Q: The target is a gamma-glutamylcyclotransferase AIG2-like domain-containing protein: MPLLFSYGTLRDPRVQRASFGRELSGWEDGLPGYRLELLEISDPHVRDLSGLPAHPIVVESGDVRDTVAGTVFEVTDEELVAADEYEVDDYERVLATLASGARAWVYVRSI

The starting minibinder is: EAERRATLEMLREGMPPRRLKMQIVRGLRLYVEEFGGDLEAFQAMSLDELIAYLARNPNAFDIYMDFFRLAQPMQ

Folding the sequences together gives this model.
Amino acid sequence: MPLLFSYGTLRDPRVQRASFGRELSGWEDGLPGYRLELLEISDPHVRDLSGLPAHPIVVESGDVRDTVAGTVFEVTDEELVAADEYEVDDYERVLATLASGARAWVYVRSI
Amino acid sequence: EAERRATLEMLREGMPPRRLKMQIVRGLRLYVEEFGGDLEAFQAMSLDELIAYLARNPNAFDIYMDFFRLAQPMQ
Repeated sequence: MPLLFSYGTLRDPRVQRASFGRELSGWEDGLPGYRLELLEISDPHVRDLSGLPAHPIVVESGDVRDTVAGTVFEVTDEELVAADEYEVDDYERVLATLASGARAWVYVRSI
Repeated sequence: EAERRATLEMLREGMPPRRLKMQIVRGLRLYVEEFGGDLEAFQAMSLDELIAYLARNPNAFDIYMDFFRLAQPMQ
């Protein structure tokens, strides 16, 4: 069963129910070698209506001592497709080794 | 109704139509959980039909807007 590491709003049960039709089972973990940055929301209508100027994104830091806290979830392949739809355009999904040693998918900035 | 439509049209200008449609349908899943309804019917609607529905239905509009605000900090 694939693992998905989330450091953002995919951890919210409402997002999970809206996106997957269920709440996911998950555990805390860390993502070493990454740091959080803020990606500014560029469209003024989206920014104004959301109430947020930016949203978090992880980038490789070059330093394995950096760790981003998050939650790892057990998901199905179909749920990974639904997560890809949620994260389209701004993010890409990569496979990473978490602080626990688990291998999990993570959404990082798309280049 | 006119204010809700104007808000939804501003969102249409700010994101790809495929993304907006997906977000509206996912917000409507939450709406159906609370108020009932036919999710398959919403999934079959065009974006224009979905915007018209949200503009006419304040409870659906409010739940979608809460989901939209929640979903902007993605990942």

A: All structures and outcomes here come from computation, not experiment.

Q: Binder mutation F67->V: keep or toss, binding-wise?

A: Either; predicted binding is unaffected. In helix 5, phenylalanine rests against target V15 and A18. Valine reaches only A18, but other contacts shift, including a new salt bridge from binder D66 to target R14, which may compensate. The starting design remains the reference, the best so far, on which each step builds.

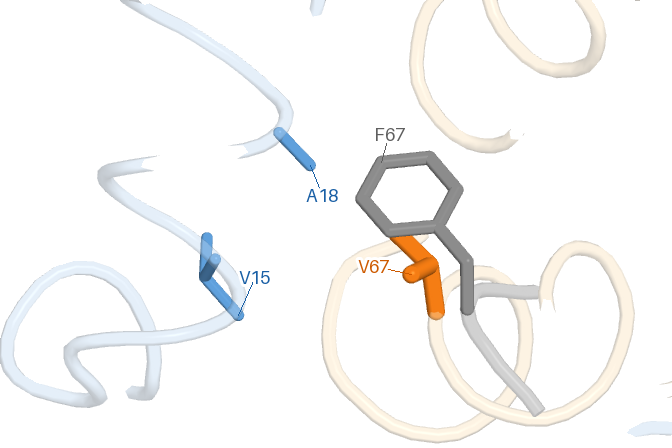
F67->V beside target V15 and A18, with the old side chain gray, the new one orange and target residues blue. Throughout, dashed lines are the polar contacts of just the one model drawn; the text counts only contacts that most of the models share.

Q: Is E13->K an improvement or a regression in binding?

A: Neither; it is predicted to perform on par. This helix 1 glutamate hydrogen-bonds to target H45, whereas lysine only grazes target D43, so that bond seems dispensable. The reference keeps E13.

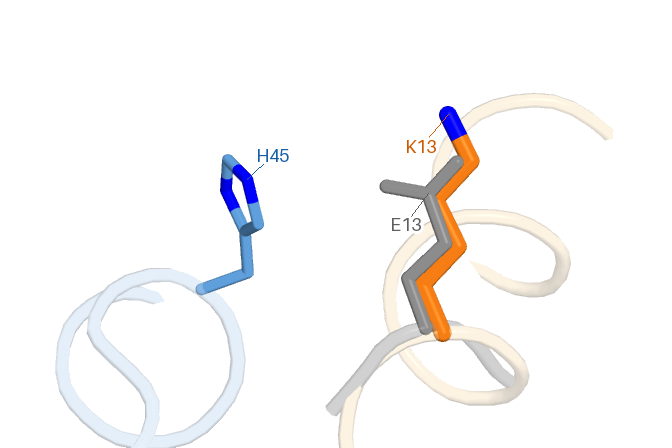
E13->K beside target H45.

Q: Would the Q43->E variant lose grip on the target?

A: No, its modelled grip stays the same. Neither side chain makes lasting target contact from this spot in helix 3, so the added charge probably goes unfelt. Q43 stays.

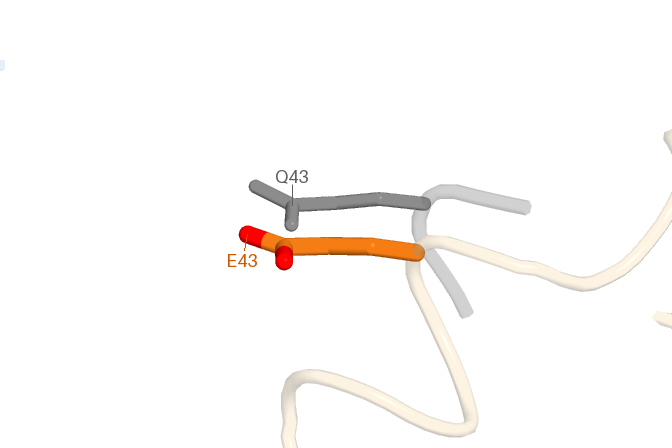
Q43->E, with no target residue near enough to draw.

Q: How would you tag T7->S: better, worse or tie?

A: A predicted tie, so T7 stays. Threonine in helix 1 leans on target L49, while serine, a methyl group smaller, hardly reaches it. New packing elsewhere, including binder L11 against target V46, may offset that.

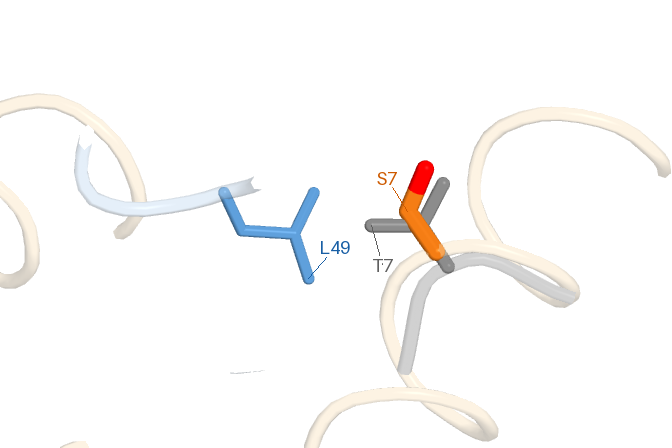
T7->S beside target L49.

Q: Keep or toss Q75->F?

A: Keep; predicted binding improves, making this the reference. At the tip of the binder's tail, glutamine hydrogen-bonds to target Y91 and the P56 backbone. Phenylalanine gives up those bonds but nestles among target A83, Y86, E87, Y91 and Y107, retaining backbone bonds to S6, Y7 and G8. This tyrosine-rich pocket may prefer a nonpolar occupant.

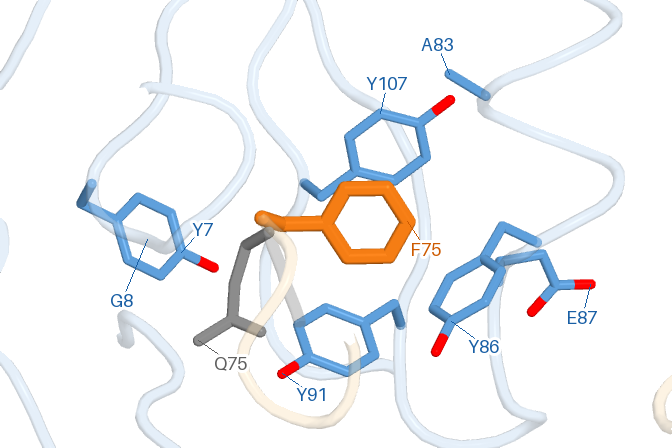
Q75->F among target Y7, A83, Y86, E87, Y91 and Y107.

Q: Does F75->A improve on the reference, or regress?

A: Neither; computed binding is comparable, and F75 stays. Alanine loses much of the ring's packing but touches target Y7 and Y91 and preserves the backbone bonds. Binder R18 and R19 also gain salt bridges to target D89 and D90, respectively. A large ring is apparently not essential.

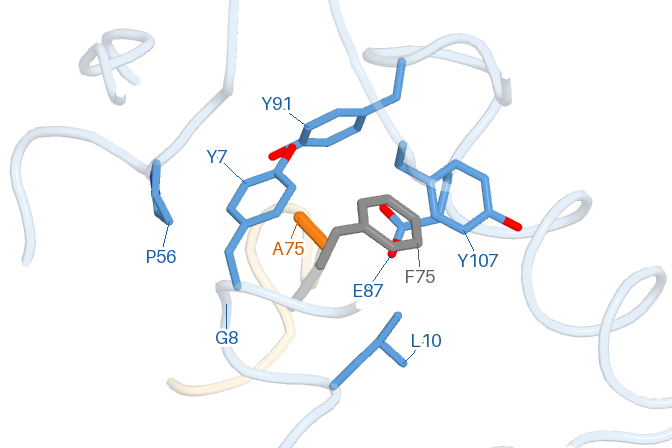
F75->A among target Y7, G8, E87 and Y91.

Q: Would L30->V loosen the binder's grip?

A: Yes, the predicted grip loosens sharply, so L30 stays. From helix 2, leucine spans target R14, R17 and A18; valine touches only A18. Leucine's extra reach probably lets it cover the hydrocarbon stems of both arginines, and valine is also less suited to helices.

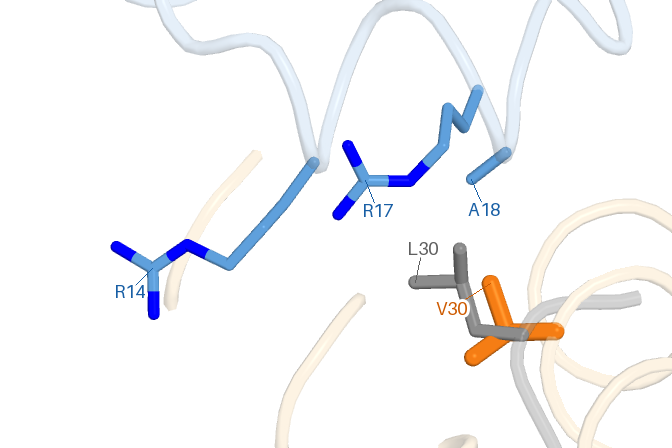
L30->V beside target R14, R17 and A18.

Q: Better, worse or tie for F75->H?

A: Worse, by prediction, and it is dropped. Histidine hydrogen-bonds to target E87 and Y91 but loses phenylalanine's packing against A83, Y86, E87 and Y107. The new bonds may not repay the cost of taking a polar ring out of water.

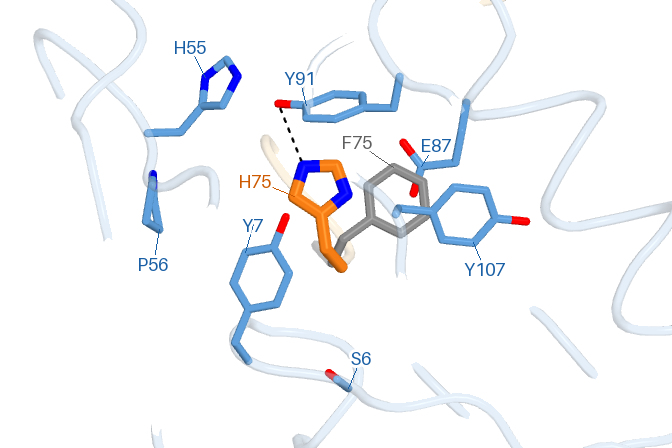
F75->H among target Y7, E87, Y91 and Y107.

Q: Is Q72->H one to keep or toss?

A: Toss; modelled binding worsens. This tail glutamine only brushes target V46, S50, H55 and Y86. Histidine settles against V46, but neighboring binder A71 loses its backbone hydrogen bond and packing with target Y86. One firmer contact may pull the loop away from others.

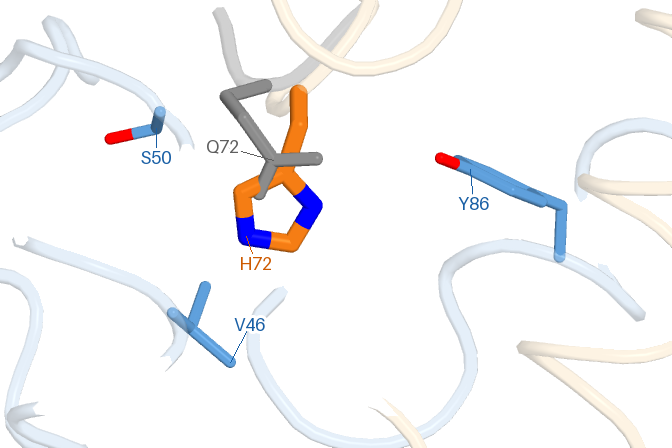
Q72->H near target V46, S50 and Y86.

Q: For binding, is L30->R an improvement or a regression?

A: A large predicted regression, so it is discarded. No reliable bound arrangement emerges, leaving no new contacts to interpret. Since leucine lies against target R14 and R17, repulsion between positive charges is plausible.

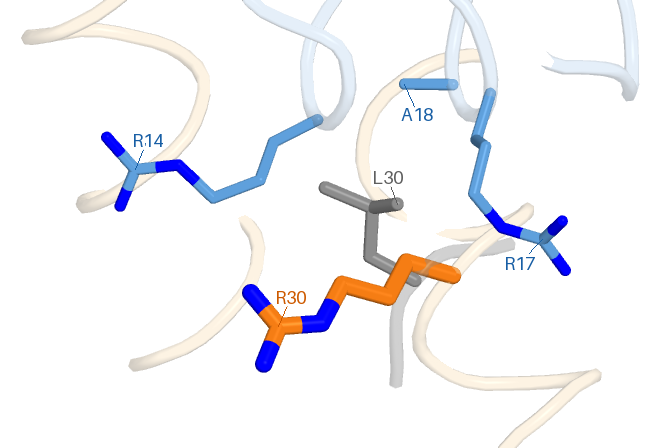
L30->R with target R14, R17 and A18.

Q: If L30->D were made, would it lose grip?

A: Yes, its grip is expected to weaken greatly, and again its placement is uncertain. Aspartate's charge complements the target's arginines, so repulsion cannot explain both charged variants. Together with valine, they suggest that this site needs leucine's nonpolar reach. L30 stays.

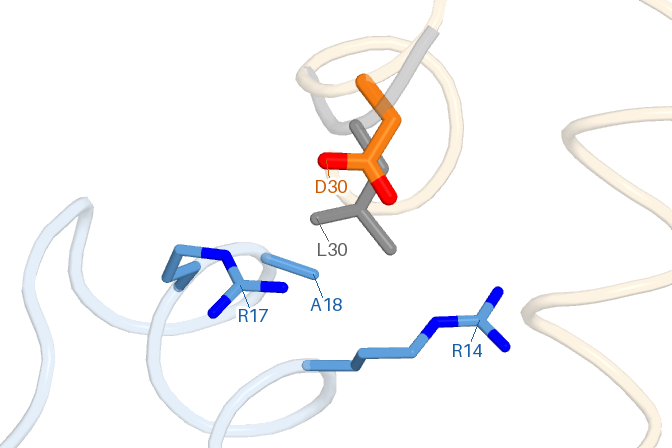
L30->D with target R14, R17 and A18.

Q: Which tag fits A71->R: better, worse or tie?

A: Far worse in the prediction, so A71 stays. This loop alanine sits against target Y86 and bonds to it through the backbone. Arginine also packs and hydrogen-bonds there, and adds a salt bridge to target E87. The contacts do not explain the drop.

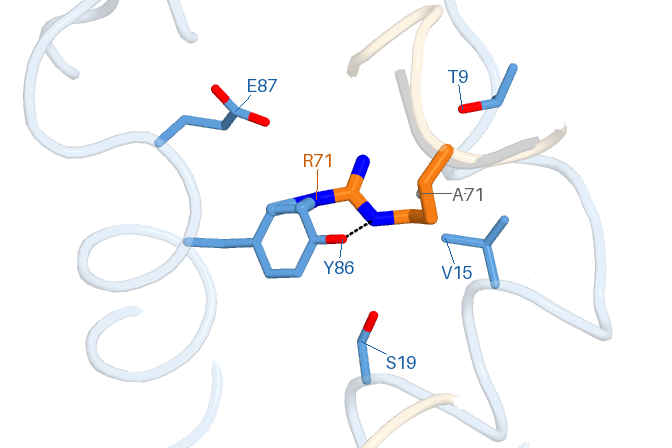
A71->R near target T9, V15, S19, Y86 and E87.

Q: R29->W: keep or toss?

A: Toss; predicted binding is much poorer. Arginine in helix 2 hydrogen-bonds to the backbone of target A18 and lies against A18 and G21. Tryptophan retains only the G21 contact, and binder L30 loses touch with target R17. The rigid ring seems a poor substitute for a flexible hydrogen-bond donor.

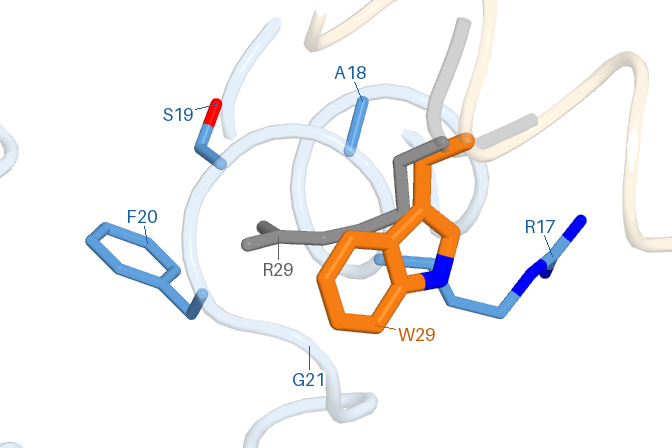
R29->W near target R17, A18 and G21.

Q: Is F75->Y an advance or a regression?

A: A predicted regression, so F75 stays. Tyrosine retains backbone bonds to target S6 and G8 but none of phenylalanine's packing. Its hydroxyl may be hard to accommodate, which fits polar glutamine and histidine also trailing phenylalanine while alanine keeps pace.

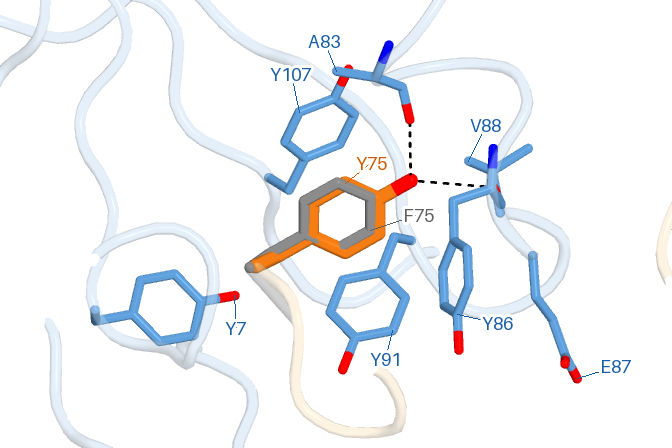
F75->Y among target A83, Y86, E87, Y91 and Y107.

Q: Would P73->G cost the binder grip?

A: No, its modelled grip tightens, and it becomes the reference, with F75 retained. Proline in the tail presses against target H55 and P56; glycine loses that packing but keeps a backbone bond to target T9. Meanwhile, binder M22 gains contact with target E85, and binder R26 with target Y86. A more flexible tail may let helix 2 seat better.

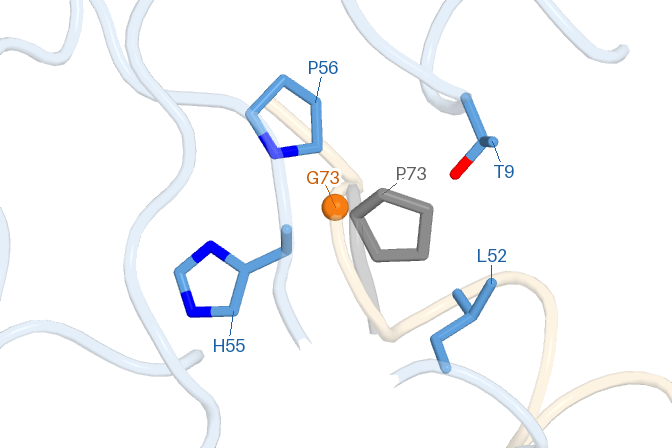
P73->G near target T9, L52, H55 and P56.

Q: And M74->P: better, worse or tie?

A: Better, as computed, and it becomes the reference. Methionine touches target L10, V15 and Y86. Proline instead meets target Y7, I57 and Y91, still bonding to T9 through its backbone, while binder F75 now covers target L10 and V15. The tail appears to reseat, perhaps steadied by proline's restricted backbone.

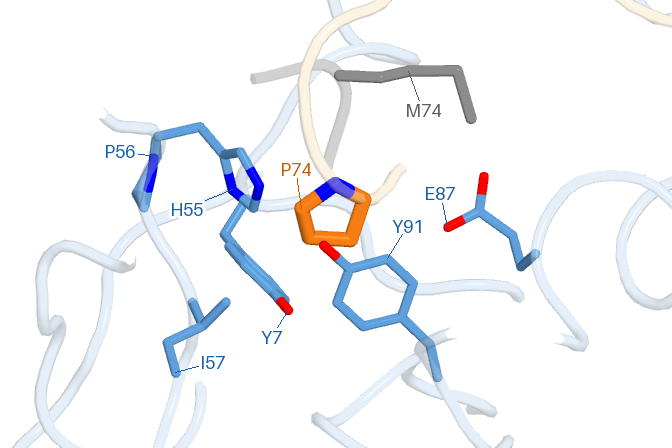
M74->P near target Y7, I57 and Y91, with the old binder laid onto the new pose.

Q: Which design is best overall?

A: The one carrying Q75->F + P73->G + M74->P, predicted to bind far better than the start: EAERRATLEMLREGMPPRRLKMQIVRGLRLYVEEFGGDLEAFQAMSLDELIAYLARNPNAFDIYMDFFRLAQGPF

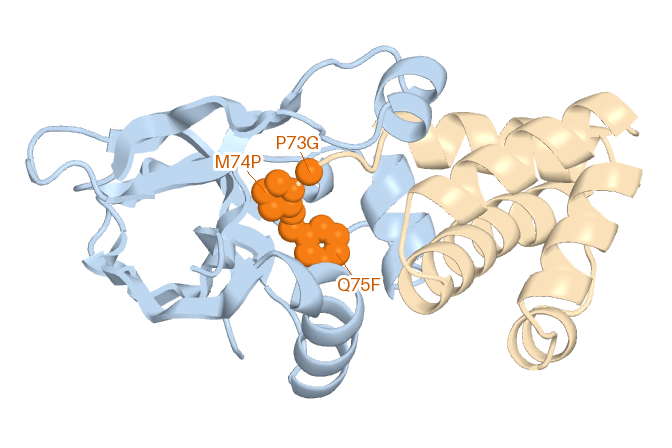
The final complex, with the target pale blue, the binder pale orange and side chains that differ from the start as orange spheres.

Q: What does this target want from a binder?

A: The predictions favor a tail whose backbone hydrogen-bonds to target S6, G8, T9 and L10. In that tail they favor flexible glycine at 73, proline at 74 (tried only alongside G73) and a nonpolar residue at 75, where alanine matches phenylalanine before the other tail mutations.

On helix 2, they favor leucine at 30 against target R17 and A18, and arginine at 29 bonding to the A18 backbone. Binder R19 and E33 add salt bridges to target D90 and R17, and binder F68 covers target V46, L49 and S50, though no step tests these three. Binder positions 7, 13, 43 and 67 tolerate the one substitution tried at each.

The predictions argue against shortening or charging binder residue 30, polar side chains at 75, tryptophan at 29, arginine at 71 and histidine at 72, even where these bring a new hydrogen bond or salt bridge.